Engineer: The target is an EF-hand domain-containing protein from Boreoeutheria, possibly a single domain: MDHSNIVSMFEMMDTSNKGTISFVQYREGLKTLGLLNEDEVLKDDGHAITLEKFRAEVCIRPASPQAFARKF

The starting binder is an antibody Fv: VH: QVQLVESGPEMRKPGESLKISCKTSGYTSTDYFIAWVRQLPGKGLQWMGIIDPQSGFKRYHPSVQGHVTMSTDSSLTTAYLQWSSLKASDTGIYYCARTDVGNSDKLQFDSWGQGTLVTVSS VL: DIQLTQSPDSLAVSLGERATINCKSSQSLYDSFYGQNALAWYQHKSGQPPKLLFFWASNRASGVSDRFSGSGSGTDFTLTIDNLQAEDVALYYCQHYLNFSYNFGQGTKLEIK

Predicted complex (target, then binder):
């Protein structure tokens, strides 16, 4: 995932420009990107999600088999 | 005050299993990943892998892929490193460390456990 | 896979003098998301965990003496210790943290001459 696409998606969800999104928006964002498995359970710790956290979760998940294999 | 406290020294024979732990405290959120770093005799620091306690996603360094397993407990406060079958070449010191992925100034390892000595010999 | 090579492997420096340790990466460490070079320096003394000295190449970690400085960009980075003190005897490591990979250099042993 290109970092500009990650920022654009976060900004679309952060409509109030608070610098954070809700846990629900975060889960929906990962689902929209095809990065959330149907059985996957993300733990909600009650904190709003920053752009940095959203980017980290997107980046650690494999974008393609080839790119993922190079990072091992 | 962030603290990572590792389990005590371990002595094992080749072929035996082992699970060591890293208990975290002083965190206010789950915006961190836990890394494992080892130092084998006569070698430098080697990054082994990183785990996201919130999602369970893991990334291993290729040199240890398939040989070790990283995990966390259900409370997300304890990280584990385990071997199903130890080798003598696993002898070394094993550190856990934290990266705060929600903070751009703490993406590196600024908090470390005290290290666990693992000795594997016949 | 990004390789980090430190030079020298070991050095001996007189008290009060300057020690210089270099780190060279096989690829640029510039992180376009953060606009900075993803390189850290660590001090590792026997019997203690590693201690962070610098992040983003030149940003001093809390509690690190002004005698230490970090510099460099792209593929070439430097750790400098001015006015060397006895307590500075340690192993020193550079590390990258680009794209959630965290390889260390091989380490540099610093001793008092």
């Amino acid at each position: 995932m290109d970092h500009s696409n990650i920022v654009s998606m976060f900004e679309m969800m952060d409509t109030s420009n608070k610098g954070t999104i809700s846990f629900v928006q975060y889960r929906e964002g990962l689902k929209t990107l095809g990065l959330l498995n149907e059985d996957e359970v993300l733990k909600d710790d009650g904190h709003a999600i920053t752009l940095e956290k959203f980017r980290a979760e997107v980046c650690i998940r494999p974008a393609s088999p080839q790119a993922f294999a190079r990072k091992f | 005050q962030v603290q990572l406290v590792e389990s005590g020294p371990e002595m094992r024979k080749p072929g035996e299993s082992l699970k060591i732990s890293c208990k975290t405290s002083g965190y206010t959120s789950t915006d961190y990943f836990i890394a494992w770093v080892r130092q084998l005799p006569g070698k430098g620091l080697q990054w082994m892998g990183i785990i996201d306690p919130q999602s369970g996603f893991k990334r291993y360094h290729p040199s240890v892929q398939g040989h070790v397993t990283m995990s966390t407990d259900s409370s997300l406060t304890t990280a584990y490193l385990q071997w199903s079958s130890l080798k003598a070449s696993d002898t070394g010191i094993y550190y856990c460390a934290r990266t705060d992925v929600g903070n751009s100034d703490k993406l590196q390892f600024d908090s470390w456990g005290q290290g666990t000595l693992v000795t594997v010999s016949s | 896979d990004i390789q980090l090579t430190q030079s020298p492997d070991s050095l001996a420096v007189s008290l009060g003098e300057r020690a210089t340790i270099n780190c060279k990466s096989s690829q640029s460490l510039y992180d376009s998301f953060y606009g900075q070079n993803a390189l850290a320096w660590y001090q590792h003394k026997s019997g203690q965990p590693p201690k962070l000295l610098f992040f983003w190449a030149s940003n001093r970690a809390s509690g690190v003496s002004d005698r230490f400085s970090g510099s460099g960009s792209g593929t070439d980075f430097t750790l400098t210790i001015d006015n060397l003190q006895a307590e500075d005897v340690a192993l020193y490591y550079c590390q990258h943290y680009l794209n959630f990979s965290y390889n260390f250099g091989q380490g540099t042993k610093l001793e008092i001459k």

How does it sit?

Analyst: It has no reliable placement on the target. All structures and binding effects here are computed, not measured. HC and LC mark the binder's heavy and light chains, each numbered sequentially. Every variant builds on and is compared with the reference, the best design so far.

Engineer: What about arginine in place of HC Asp31 in CDR-H1, with proline in place of HC Gly102 in CDR-H3?

Analyst: The pair is computed to be unfavorable. Neither design docks convincingly, so contacts cannot say why.

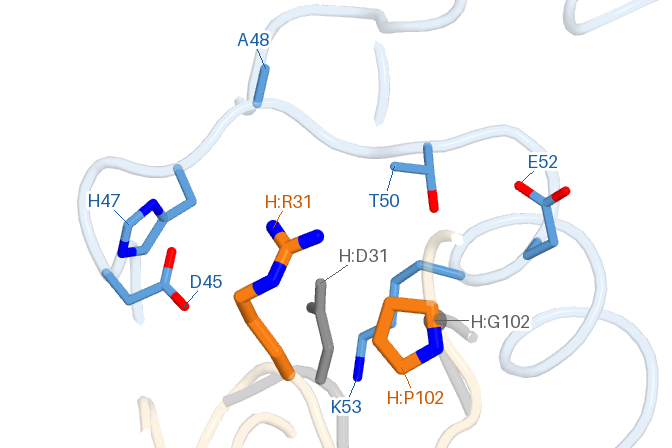
Arginine at HC 31 and proline at HC 102 near target Asp45 and Thr50, with old side chains gray, new ones orange and target residues blue. Dashes in these pictures mark polar contacts in a single prediction; only those that persist from model to model count as bonds in the text.

Engineer: Proline in place of LC Phe33 in CDR-L1, and isoleucine in place of LC Phe100 in CDR-L3?

Analyst: They are predicted to diminish binding. Two aromatic rings go, and placement stays uncertain.

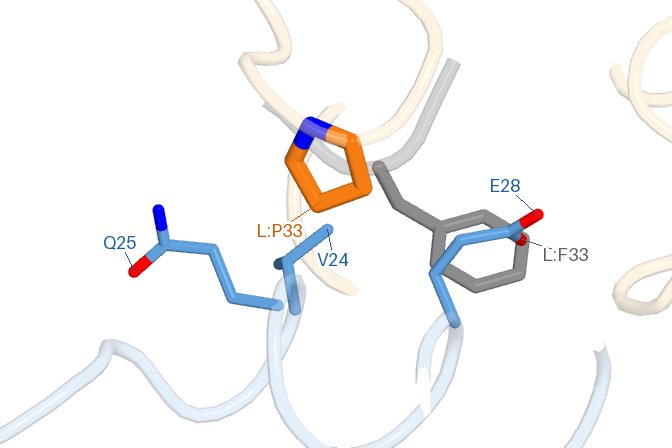
Proline at LC 33 near target Val24, Gln25 and Glu28, with the old binder overlaid on the new pose.

Engineer: Tyrosine in place of HC Arg59, in CDR-H2?

Analyst: That is predicted to destabilize the complex, again without a dependable structure to interpret.

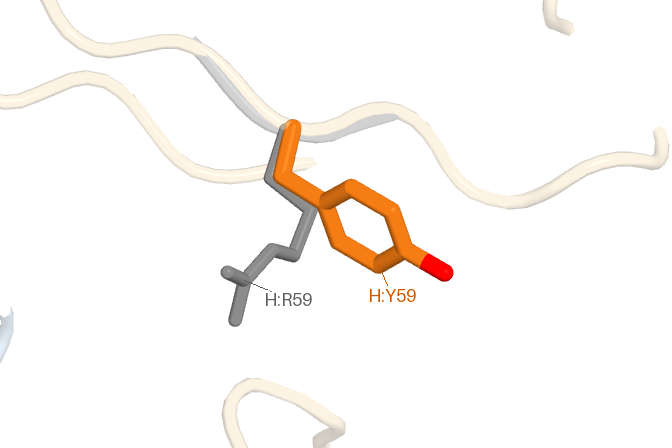
Tyrosine at HC 59, with the old binder overlaid.

Engineer: Aspartate in place of HC Arg59, plus glutamine in place of LC Asp31?

Analyst: These charge changes are computed to be unfavorable. Docking remains unresolved, and the start is still the reference.

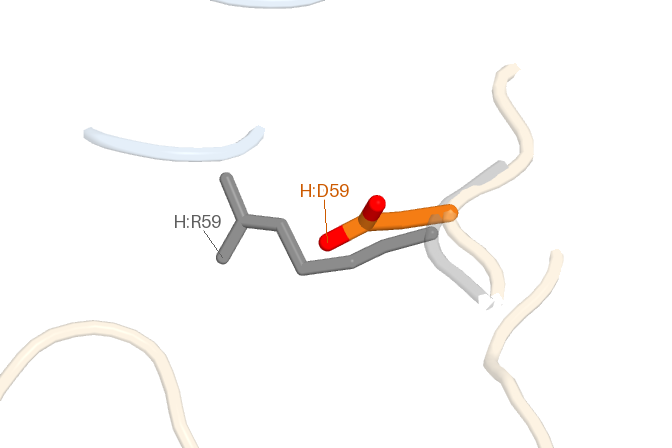
Aspartate at HC 59, with the old binder overlaid.

Engineer: Serine in place of HC Gly102, and phenylalanine in place of LC Tyr34?

Analyst: This variant is predicted to stabilize the complex and becomes the reference. A defined pose emerges: the HC Ser102 backbone hydrogen-bonds to target Thr50, while LC Phe34 rests against target Glu52 and Arg55. Serine may restrain the loop, and a ring without a hydroxyl may bury more easily, but their effects cannot be separated.

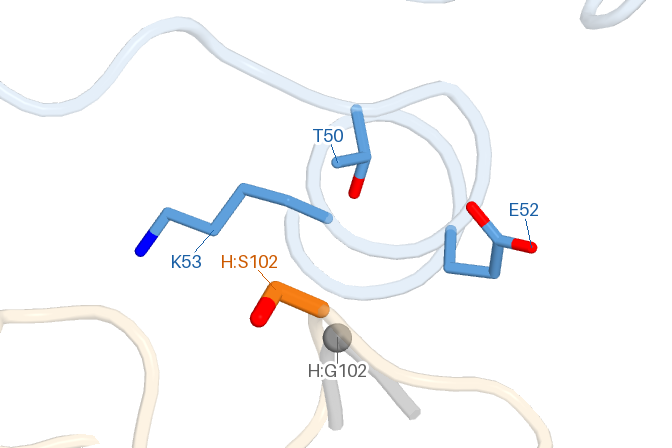
Serine at HC 102 beside target Thr50, Glu52 and Lys53.

Engineer: Arginine in place of HC Asn103, in CDR-H3?

Analyst: It is predicted to boost binding and is kept. Both residues only graze target Glu52, so direct contact explains little. Elsewhere, HC Thr30 meets target Lys43, while LC Asp31 loses its salt bridge to target Arg55.

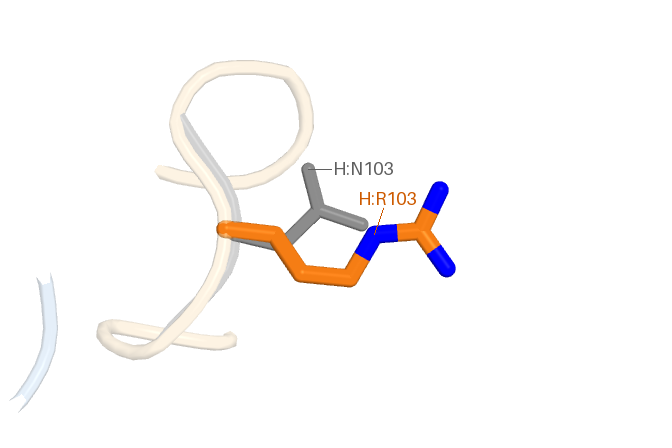
Arginine in place of HC Asn103.

Engineer: Serine in place of HC Gly56, and tyrosine in place of HC Lys58?

Analyst: The computed effect is strongly unfavorable. Neither original CDR-H2 residue holds the target steadily, yet the pose becomes unreliable, perhaps because the loop changes shape.

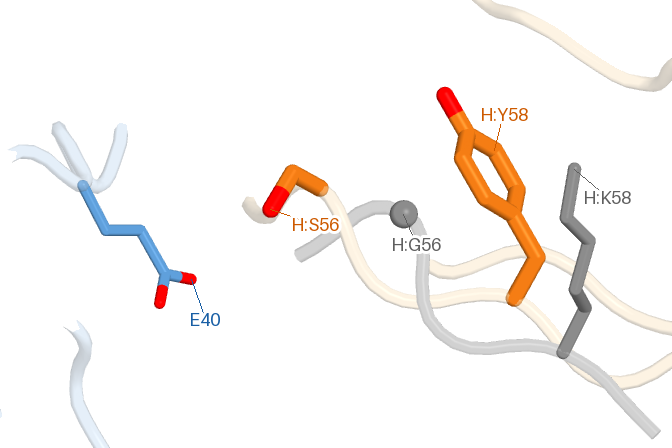
Serine at HC 56 and tyrosine at HC 58, with target Glu40.

Engineer: Glutamine in place of HC Phe57?

Analyst: Predicted binding is essentially unchanged, so the reference stays. The ring lies against target Ile60, Arg61 and Pro62, and glutamine keeps the first two. HC Thr30 leaves target Lys43, but a new hydrogen bond from HC Gln54 to target Lys53 may compensate.

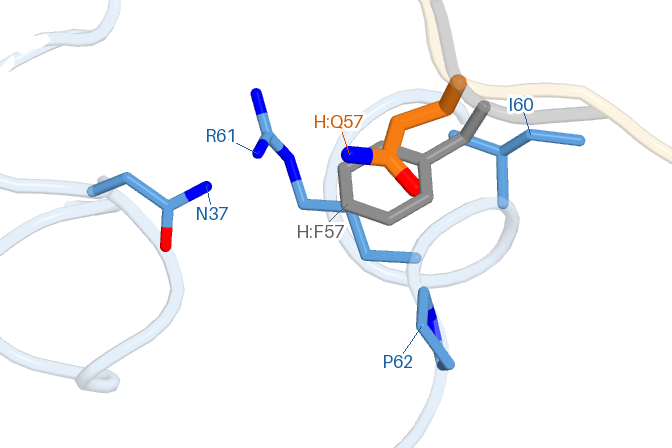
Glutamine at HC 57 near target Ile60, Arg61 and Pro62.

Engineer: Tyrosine in place of HC Phe57, with asparagine in place of HC Ser102?

Analyst: Together they are predicted to destabilize the complex greatly. With the pose uncertain, neither the ring's packing nor the backbone bond to target Thr50 is assured. Either larger side chain might crowd its site.

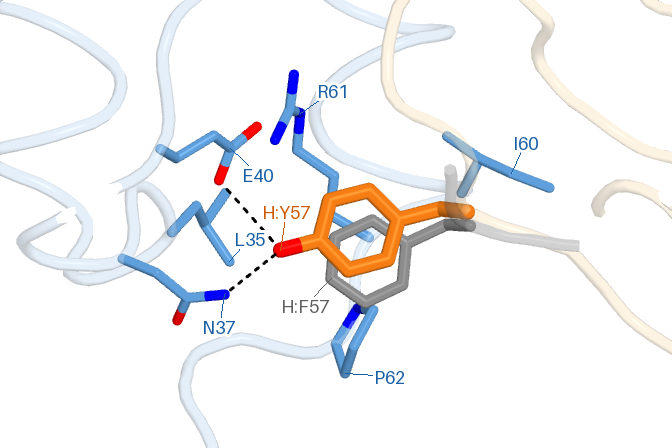
Tyrosine at HC 57 near target Ile60, Arg61 and Pro62.

Engineer: Glycine in place of HC Arg103, and tryptophan in place of LC Phe100?

Analyst: Binding is predicted to diminish sharply, and no clear placement survives. LC Phe100 fits against target Ala56, Cys59 and Ile60, where tryptophan may be too bulky. Glycine could also loosen CDR-H3.

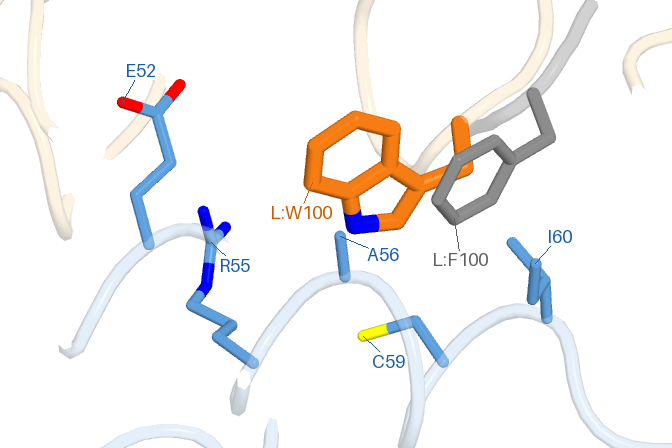
Tryptophan at LC 100 near target Ala56, Cys59 and Ile60.

Engineer: Leucine in place of HC Arg59, and alanine in place of LC Phe100?

Analyst: That is computed to be highly unfavorable, and docking turns uncertain. Leucine cannot reproduce arginine's hydrogen bond to the target Cys59 backbone, and alanine probably leaves the neighboring hydrophobic patch uncovered.

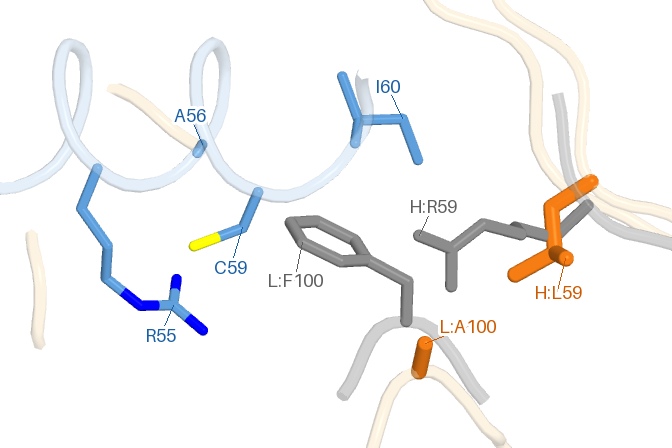
Leucine at HC 59 and alanine at LC 100, overlaid on the earlier pose near target Cys59 and Ile60.

Engineer: Glutamine in place of HC Phe57, now with glycine in place of HC Lys106?

Analyst: The combination is predicted to boost binding, and both mutations carry forward. Of the ring's partners, glutamine retains only target Arg61. However, target Lys53 gains a salt bridge with HC Asp52 and a hydrogen bond with HC Gln54. Target His47 trades a hydrogen bond with HC Asp31 for packing with HC Thr28, and HC Thr30 loses its target Lys43 contact and backbone bond to target Asp45. Since glutamine alone is neutral, glycine seems to tip the balance, perhaps by reshaping CDR-H3, as neither residue at HC 106 steadily touches the target.

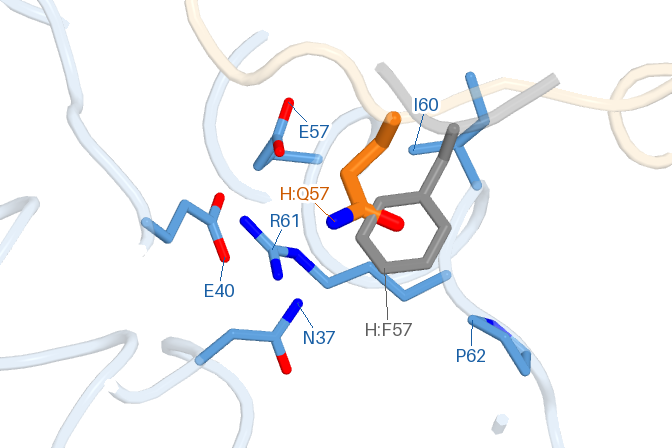
Glutamine at HC 57 near target Glu57, Ile60 and Arg61.

Engineer: Isoleucine in place of HC Ser102, and aspartate in place of LC Phe34?

Analyst: They are predicted to destabilize the complex severely, leaving no trustworthy pose. Aspartate may repel target Glu52, where the ring sits, and branched isoleucine may disturb the backbone bond to target Thr50.

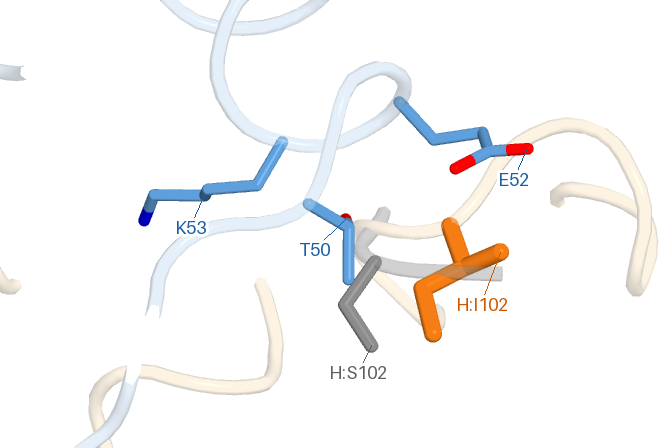
Isoleucine at HC 102, overlaid on the earlier pose near target Thr50 and Glu52.

Engineer: Arginine in place of HC Thr30, with proline in place of HC Arg103?

Analyst: This is computed to be very unfavorable. The new arginine turns a hydrogen bond with target Asp45 into a salt bridge, but proline loses the faint touch on target Glu52. HC Thr28, Gln54 and Arg59 also lose contacts with target His47, Lys43 and Ile60, respectively, which may outweigh the gain.

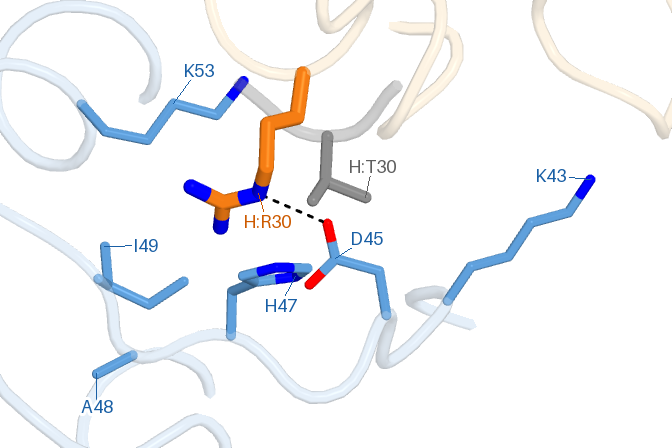
Arginine at HC 30 near target Asp45, His47 and Lys53.

Engineer: Proline in place of HC Ser104?

Analyst: It is predicted to diminish binding. Proline presses against target Glu52, which serine only brushes, so the cost may lie in constraining the CDR-H3 backbone.

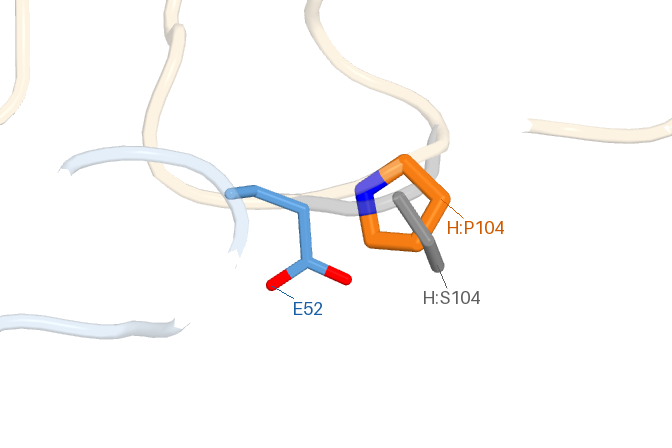
Proline at HC 104 beside target Glu52.

Engineer: Asparagine in place of HC Arg59, and tryptophan in place of LC Phe34?

Analyst: A large destabilization is predicted. Tryptophan keeps the contact with target Glu52, but the shorter asparagine loses the bond to the target Cys59 backbone and scarcely reaches target Ile60. Lost reach is a plausible cause, though tryptophan may contribute.

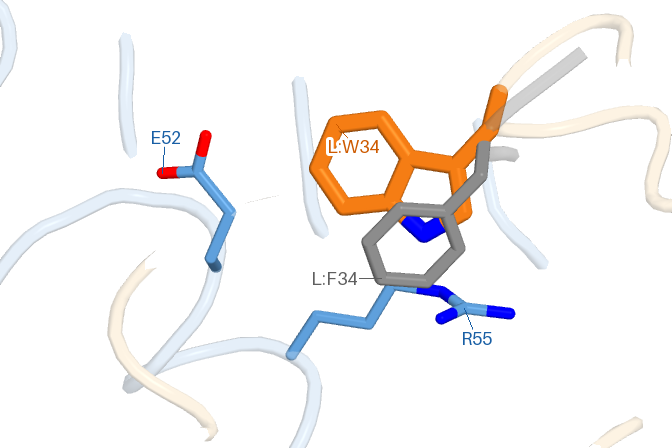
Tryptophan at LC 34 near target Glu52 and Arg55.

Engineer: Phenylalanine in place of HC Thr30, and proline in place of LC Phe33?

Analyst: The pair is predicted to diminish binding greatly. HC 30 loses its hydrogen bonds to target Asp45 and Lys53. Proline keeps target His3 and Val7 but misses target Leu51 and Arg55, apparently covering less than the ring. The links from HC Asp52 to target Lys53 and HC Ser55 to target Glu57 also disappear.

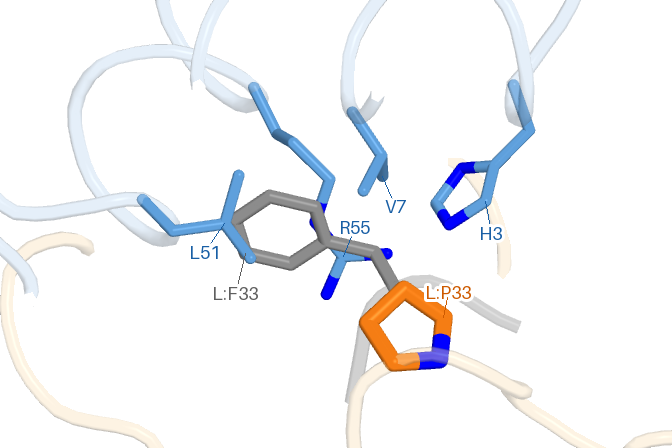
Proline at LC 33 near target His3, Val7, Leu51 and Arg55, with the old binder overlaid.

Engineer: Tryptophan in place of HC Asp52, and lysine in place of HC Arg103?

Analyst: That variant is computed to be strongly unfavorable. Lysine, like arginine, skims target Glu52. Tryptophan spreads over target Lys53, Ala56, Glu57 and Ile60 but gives up the salt bridge, and HC Phe33 loses target Ala56. HC Asp31 now pairs with target Lys53 while approaching target Asp45, so repulsion and crowding may both matter.

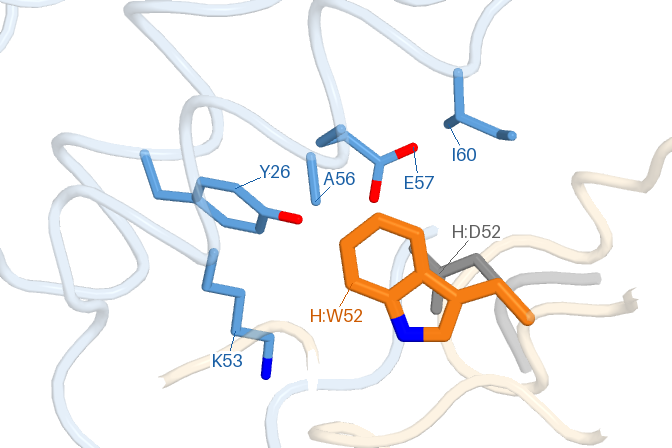
Tryptophan at HC 52 near target Lys53, Ala56, Glu57 and Ile60.

Engineer: Which design is best overall?

Analyst: The one carrying HC Gln57, Ser102, Arg103 and Gly106 with LC Phe34. It is predicted to bind far better than the start, with moderate confidence in its interface: VH: QVQLVESGPEMRKPGESLKISCKTSGYTSTDYFIAWVRQLPGKGLQWMGIIDPQSGQKRYHPSVQGHVTMSTDSSLTTAYLQWSSLKASDTGIYYCARTDVSRSDGLQFDSWGQGTLVTVSS VL: DIQLTQSPDSLAVSLGERATINCKSSQSLYDSFFGQNALAWYQHKSGQPPKLLFFWASNRASGVSDRFSGSGSGTDFTLTIDNLQAEDVALYYCQHYLNFSYNFGQGTKLEIK

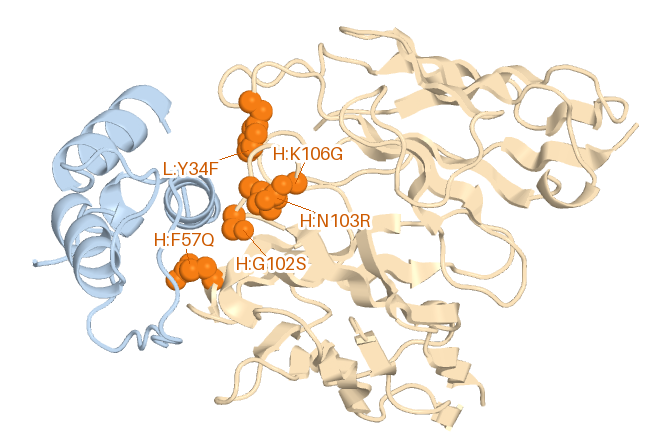
The final complex, with the target pale blue, the binder pale orange and mutated side chains as orange spheres.

Engineer: What does this target want from a binder?

Analyst: The predictions favor phenylalanine rings against its helices: LC Phe33 on target His3, Val7, Leu51 and Arg55, LC Phe34 on target Glu52, LC Phe100 on target Ala56 and Cys59, and HC Phe33 on target Ala56 and Ile60.

They also favor polar partners of suitable length. HC Asp52 and Gln54 hold target Lys53, the small hydroxyl residues HC Thr30 and Ser55 meet target Asp45 and Glu57, and the long HC Arg59 reaches the target Cys59 backbone. LC Asp31 again pairs with target Arg55 in the final model. In CDR-H3, HC Val101 and Ser102 bond through their backbones to target Lys53 and Thr50, while HC Arg103 and Gly106 appear to help with little direct contact.

The predictions discourage proline in CDR-H3, shortening HC Arg59, enlarging HC Thr30, Asp52 or Ser102, and replacing those LC phenylalanines, although most of that evidence comes from paired mutations. An added contact is not enough to improve predicted binding when the surrounding network suffers.